Sequence changes in a minibinder for an RNA-binding protein from Hyphomicrobiales

The target is an RNA-binding protein from Hyphomicrobiales, possibly one domain of it: MGRRGSSREPDAGDSGGLDTLRLDKWIWFARFQRAREACAELVRKGHVRVNGRRVTQPGSVVRIGDVLTLALPGETRVVEVISLAERREGSEAAAMLYRILESSSRQGRKND

The starting minibinder is: QRFSERDYRMFRRTLREALKEKGRKRKKSEKEVLRMARRYRRILRKNGLRLSKNAVYALVYFHLDQQ

Here is the predicted structure of the unmutated complex.
């Protein structure tokens, strides 16, 4: 009795097909770091908060509406997750994944 | 439409100023942060800005970390 390898279930449903995404992947898709491993490291080192709370598991999930605080080199950004993605695309698409709510940086005035 | 990043910046700045003037600069407990976040959200709603609880909570922590 063979089991049919059911090719694919057809309904990614309606547009809400993505409900969650791994935190490290989302950061990578949004292009806050160049390498996927740098994204995971940012999380593991405690440089990422989700909704105000520090998260150190790179595989933690994010949903649309979550707000991330990213302590990047030289700046901190607070961004709201506007969308999830299935793959990493160009910088224009990456910028559509989030909305910047705040940032604080010595870089912002670094030269002048 | 979903603005108003300018409006967000303006209200965030206003809240930060109010908290500084009142705050004693000591570390806040998590319960205090939650209360501040609720008040801030209410102020924002009265002024026509609707941010999610997640966003307000994150912004309160961000401003407290700025100290």

All structures and binding effects here are computational predictions, and none has been measured.

The first mutant changes binder Asn54 to Ile and Phe62 to Tyr, and it is predicted to bind worse than its parent, the starting design. In the parent, both sit on the third helix: Asn54 rests against target Asn51, and Phe62 lies across target Thr76, Val78, Glu102 and Ser104. Ile gives up a polar amide, while Tyr adds a hydroxyl to a ring already closely surrounded. Either could be costly, but the mutant cannot be placed reliably on the target, and the two effects cannot be separated.

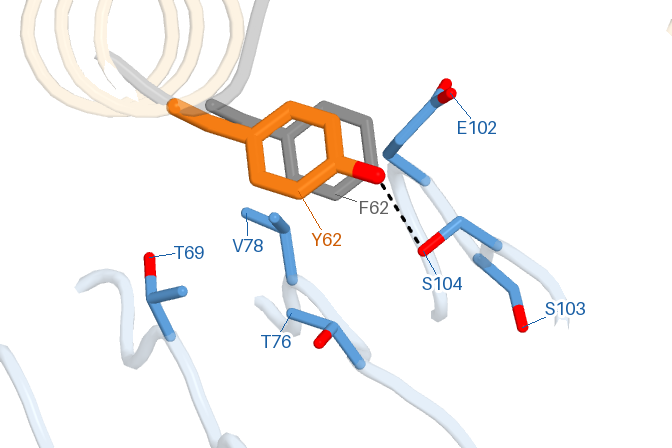
Binder Phe62 to Tyr near target Thr76, Val78, Glu102 and Ser104, with the old side chain gray, the new one orange and target residues blue. Here and below, any dashes link polar atoms that lie close in one sampled model; only those that persist from model to model count as bonds in the text.

Changing binder Phe3 to Met and Leu59 to Tyr also weakens predicted binding. Phe3, in the N-terminal loop, only grazes target Arg99, whereas Leu59 on the third helix makes a hydrophobic contact with target Val78. A long phenolic side chain may fit poorly there, though without a dependable model of the complex, Met3 cannot be ruled out.

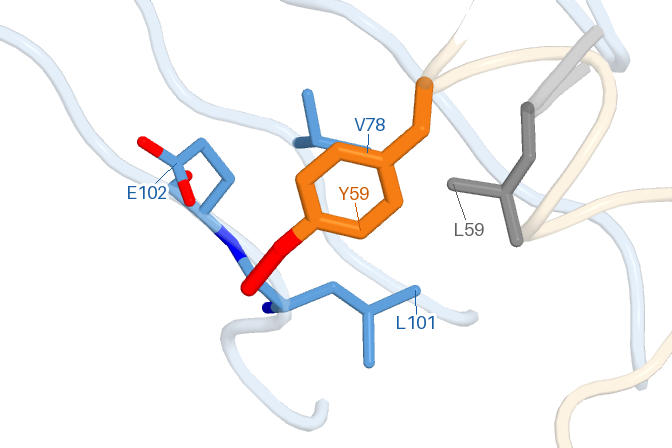
Binder Leu59 to Tyr, with target Val78, Leu101 and Glu102.

With binder Glu5 to Asn, Ala55 to Ile and Leu59 to Tyr, the prediction is again for worse binding. In the parent, Glu5 on the first helix brushes target Ile100, and Ala55 on the third is just within reach of target Val67 and Leu101. No trustworthy binding mode emerges for the mutant. Tyr59 is common to this loss and the previous one, which makes it a suspect, but the branched Ile55 could also crowd the target.

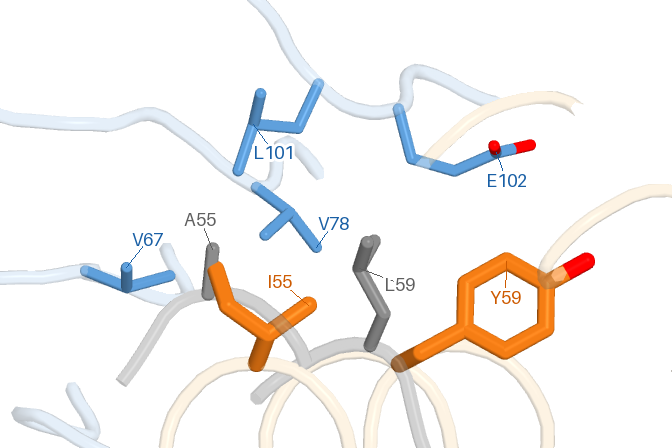
Binder Leu59 to Tyr and Ala55 to Ile, with target Val67, Val78, Leu101 and Glu102.

Binder Arg26 to Glu leaves predicted binding about the same. Neither side chain at this loop position keeps hold of the target, which probably explains why reversing the charge matters so little. The parent is retained.

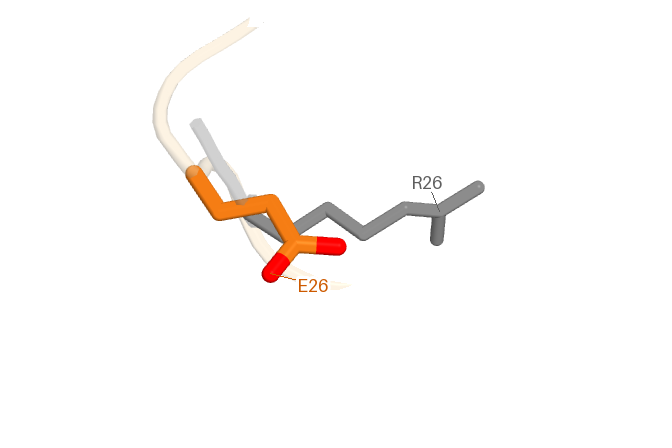
Binder Arg26 to Glu, with the parent laid onto the mutant's pose and no target residue close enough to draw.

A mutant carrying binder Tyr8 to Phe and Ala58 to Leu is predicted to bind worse. The parent sets Tyr8, on the first helix, against target Leu101, and Ala58, on the third, against target Val67. Phe keeps the ring, but Leu needs much more room than a methyl group and might hold the helix off the target. That is only an inference, since both changed together and the mutant's placement is uncertain.

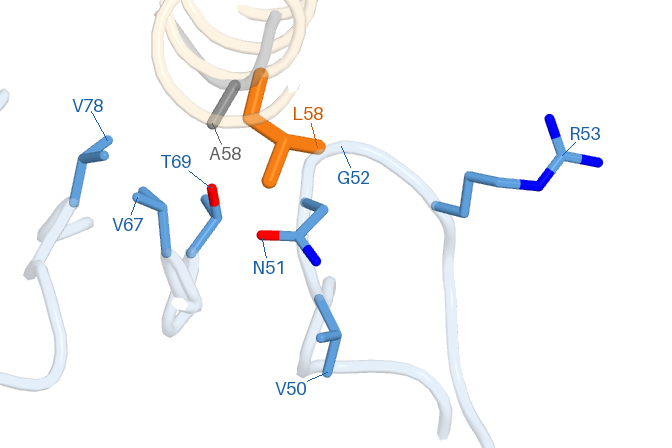
Binder Ala58 to Leu, with the mutant laid onto the parent's pose near target Asn51, Gly52, Val67 and Val78.

Binder Phe11 to Val together with Lys20 to Arg is predicted to bind better. Both positions are on the first helix, and neither has a lasting contact with the target before or after. Elsewhere, binder Asn54 gains a hydrogen bond to target Asn51, so the effect may be indirect, through the way the helices settle. This mutant becomes the parent.

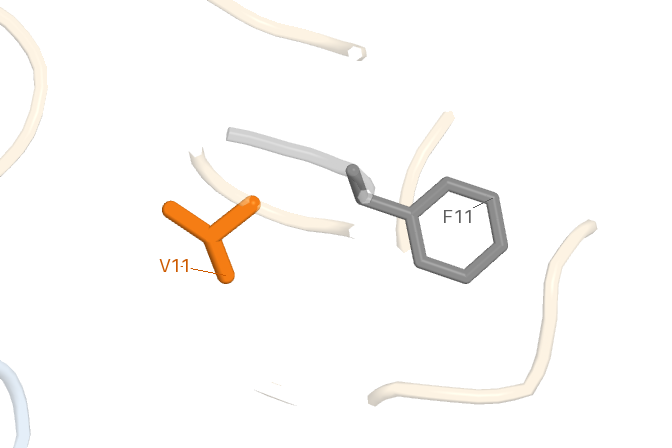
Binder Phe11 to Val, with the parent laid onto the mutant's pose and no target residue within drawing range.

Next come binder Phe3 to Tyr, Ala55 to Pro and Leu59 to Ser, a combination predicted to bind far worse. In this parent, Phe3 leans on target Leu101, Ala55 lightly meets target Val67 and Leu101, and Leu59 covers target Val78 and Glu102. The mutant has no convincing docked arrangement. Ser would remove much of the hydrophobic surface at 59 and Pro could distort the third helix, but the share of each change is unknown.

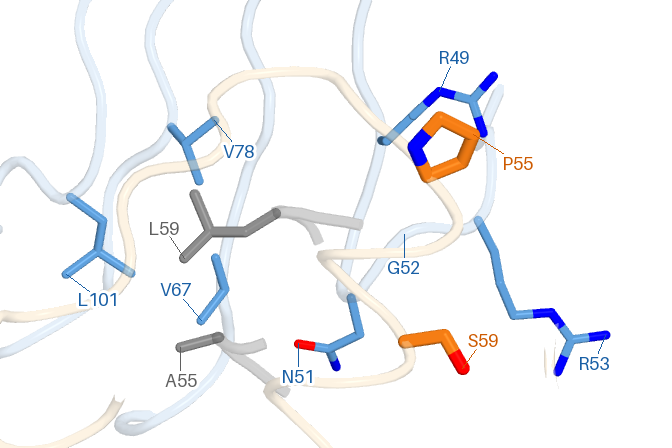
Binder Leu59 to Ser and Ala55 to Pro, with the mutant laid onto the parent's pose near target Asn51, Val67, Val78 and Leu101.

Predicted binding improves with binder Ser4 to Pro, Lys46 to Arg and Leu49 to Val. Positions 4 and 49 are in loops and 46 is on the second helix, and none engages the target consistently in either design. Binder Tyr8 and His63 both gain hydrogen bonds to target Glu102, while the bond from binder Asn54 to target Asn51 is lost. Pro might stiffen the N-terminal loop, but the contacts do not show which change helps. All three pass into the new parent.

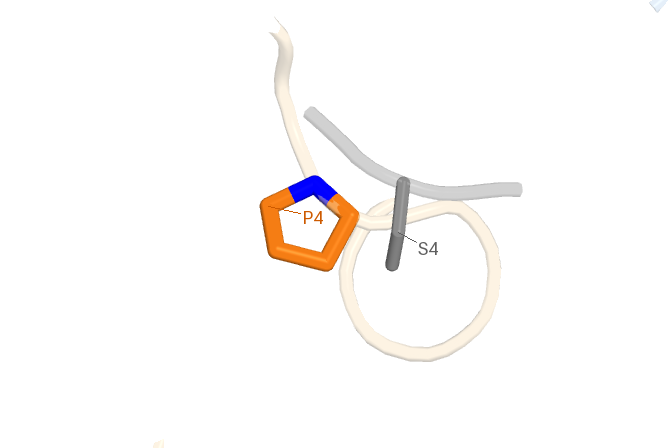
Binder Ser4 to Pro, with the parent laid onto the mutant's pose and no target residue near enough to show.

The single change of binder Phe62 to Trp is predicted to bind far worse. The parent's phenyl ring nestles among target Thr76, Val78, Glu102, Ser103 and Ser104, and with Trp the complex can no longer be modelled with confidence. Here the loss belongs to one position. The likely reason is that the indole is too large for the site, which would also fit the earlier result with Tyr.

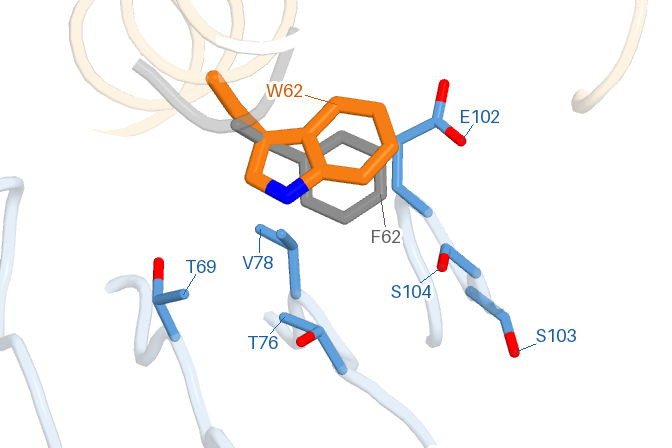
Binder Phe62 to Trp, with target Thr76, Val78, Glu102, Ser103 and Ser104.

When binder Tyr61 goes to Glu and His63 to Asn, both on the third helix, the mutant is predicted to bind worse. Tyr61 lay against target Gly52, and Glu instead forms a salt bridge with target Arg49. His63 both pressed against and hydrogen-bonded to target Glu102, which the shorter Asn hardly reaches. Binder Tyr8 and Leu59 also lose hold of Glu102, and binder Phe62 slips off target Ser104. The new ion pair apparently does not repay this loosening.

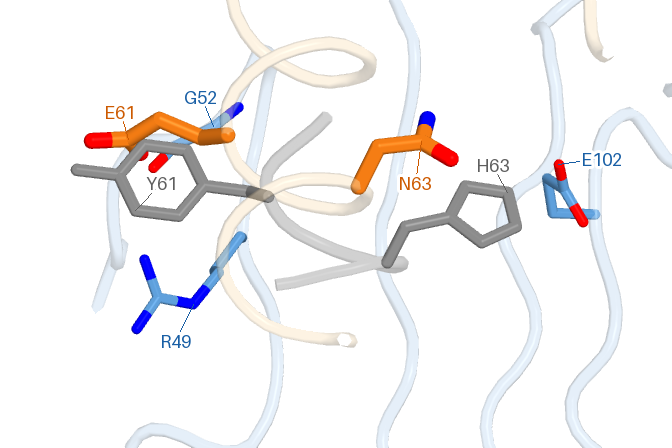
Binder Tyr61 to Glu and His63 to Asn, with target Arg49, Gly52 and Glu102.

Binder Phe3 to Leu, on its own, gives better predicted binding. In the current parent Phe3 rests on target Arg99. Leu keeps that contact, reaches target Leu101, and makes a main-chain hydrogen bond with target Ile100. Binder Arg2 also settles onto Ile100, and binder Glu5 pairs with target Arg106, although Arg2 comes near that same positive charge. The smaller, more flexible hydrophobic side chain seems to let the N-terminus lie along the target's strand. Leu3 is carried forward.

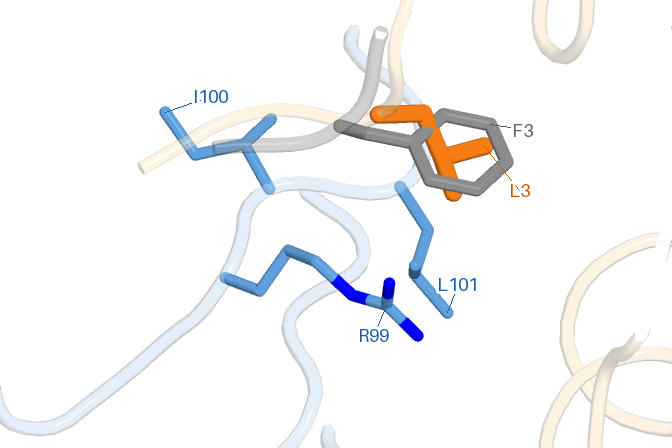
Binder Phe3 to Leu, with target Arg99, Ile100 and Leu101.

For binder Leu3 to Arg with Gln66 to Asn, the prediction is far worse binding. Arg3 keeps none of Leu's contacts, and the neighbouring binder Gln1 and Arg2 come away from target Ile100 too. At the end of the third helix, Asn66 loses the faint contact Gln made with target Ser104. A salt bridge gained between binder Arg12 and target Glu102 is not enough to compensate. Arg3 is the likelier cause, since it puts a positive charge where Leu met target Arg99 and Leu101, though it is not tested alone.

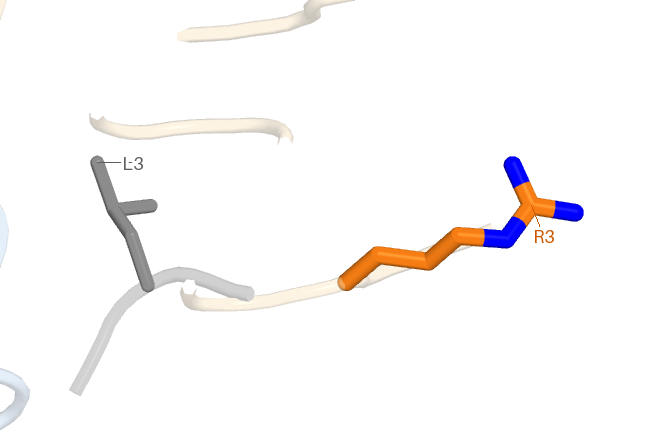
Binder Leu3 to Arg, with the parent laid onto the mutant's pose and no target residue close enough to draw.

The mutant with binder Tyr8 to Ala, Leu15 to Ile and Ala58 to Ser is predicted to bind better. Ser58 stays against target Val67 and adds a hydrogen bond to the backbone of target Gly52, with little added bulk. Ala8 gives up Tyr's contacts with target Glu102 and Arg106, and position 15, on the first helix, stays clear of the target. Binder Arg12 now pairs with Glu102, binder Tyr61 leans on target Arg49, and binder Gln66 hydrogen-bonds to target Ser104. Binder Glu5 loses its bridge to Arg106, but binder Arg2 also moves away from that like charge. Ser58 is a plausible contributor, though the gain belongs to the set, which becomes the parent.

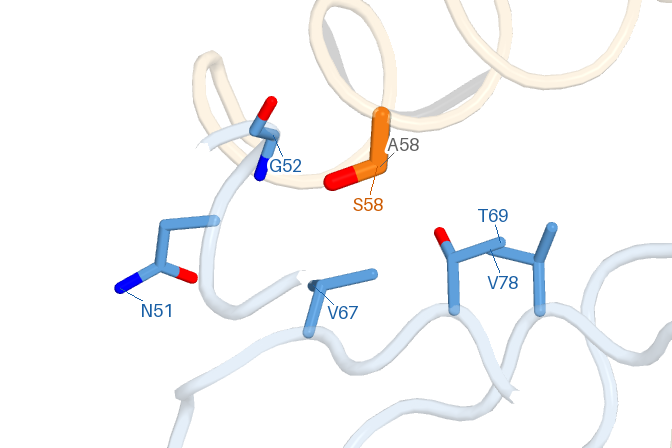
Binder Ala58 to Ser, with target Asn51, Gly52, Val67, Thr69 and Val78.

Combining binder Met10 to Phe, Lys25 to Arg and Phe62 to His makes predicted binding worse. Position 10 on the first helix and position 25 in a loop have no persistent target contacts. His62 still sits on target Thr76, Val78 and Glu102, but trades Phe's packing on target Ser103 and Ser104 for a hydrogen bond to Ser104. Binder His63 gains a hydrogen bond to Glu102, while binder Arg12 loses its salt bridge there and binder Gln1 loses its bond to the backbone of target Met96.

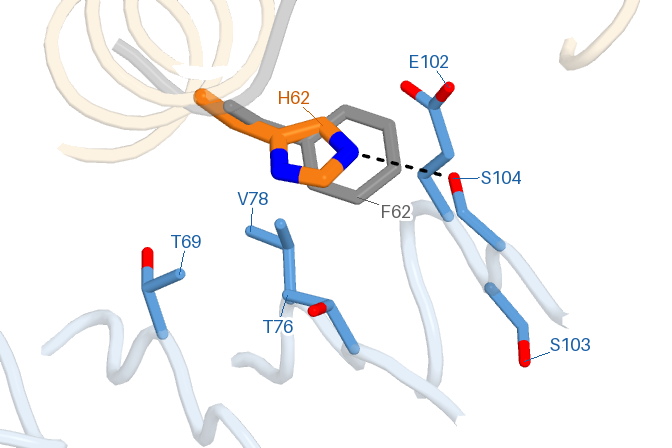
Binder Phe62 to His, with target Thr76, Val78, Glu102, Ser103 and Ser104.

Binder Tyr40 to Phe paired with Phe62 to His is predicted to bind about as well as the parent. Position 40, on the second helix, is off the interface. His62 makes the same contacts as before, with the same exchange of Arg12 for His63 at target Glu102, but the Gln1 bond is not lost. A compact polar ring thus seems tolerable at 62, and the previous loss may owe more to Phe10 or Arg25. The parent stays.

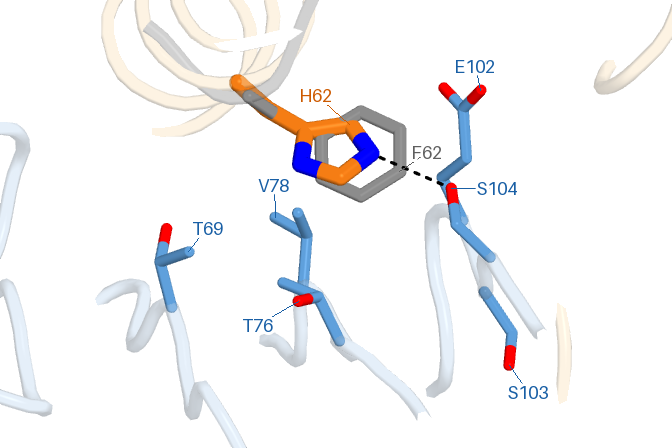
Binder Phe62 to His in the mutant that also carries Phe40, with target Thr76, Val78, Glu102 and Ser104.

Binder Leu34 to Lys makes no appreciable difference to predicted binding. Neither residue at this second-helix position forms a stable contact with the target, and the change is not kept.

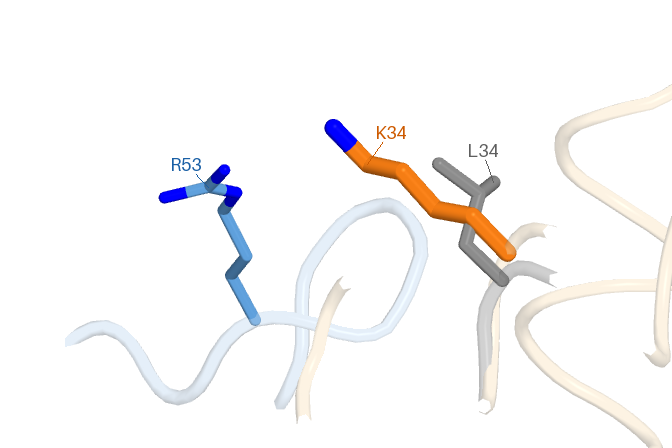
Binder Leu34 to Lys, with target Arg53.

The best design is therefore the parent that emerged with Ala8, Ile15 and Ser58, and it also carries Leu3, Pro4, Val11, Arg20, Arg46 and Val49. Its interface is modelled with confidence, and it is predicted to bind far better than the starting design.

Its sequence is: QRLPERDARMVRRTIREALREKGRKRKKSEKEVLRMARRYRRILRRNGVRLSKNAVYSLVYFHLDQQ

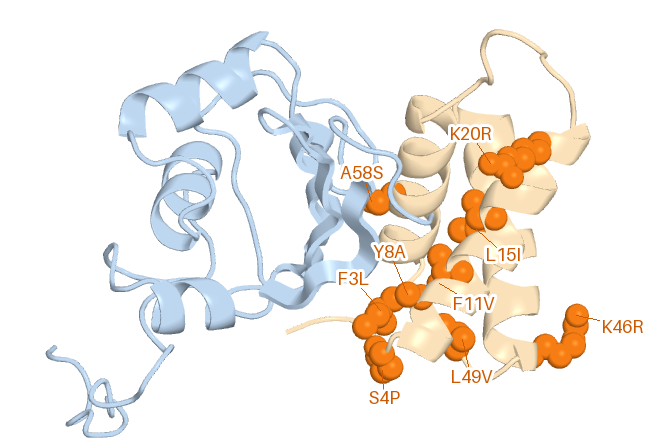
The whole final complex, with the target pale blue, the binder pale orange and side chains that differ from the start as orange spheres.

The predictions favor a binder whose third helix fits closely over target Val67, Thr76 and Val78. That means a small residue at 58, where Ser can also bond to the Gly52 backbone, an aliphatic Leu at 59, and a ring no larger than Phe at 62. Around this core, binder Asn54 bonds to target Asn51, binder Tyr57 and Tyr61 cover target Gly52, and binder Gln66 bonds to target Ser104. They also favor Leu at 3, with the binder's N-terminal backbone paired to target Ile100. Complementary charges line the edges of the model: binder Glu30 and Asp65 meet target Arg53 and Arg49, and binder Arg12 and Arg16 meet target Glu102 and Asp112, though none of these is tested directly.

The clearest thing to avoid is Trp at 62. On weaker evidence, because they came with other changes, the predictions also disfavor Arg at 3, Ile or Pro at 55, Leu at 58, Tyr or Ser at 59, and the pairing of Glu61 with Asn63.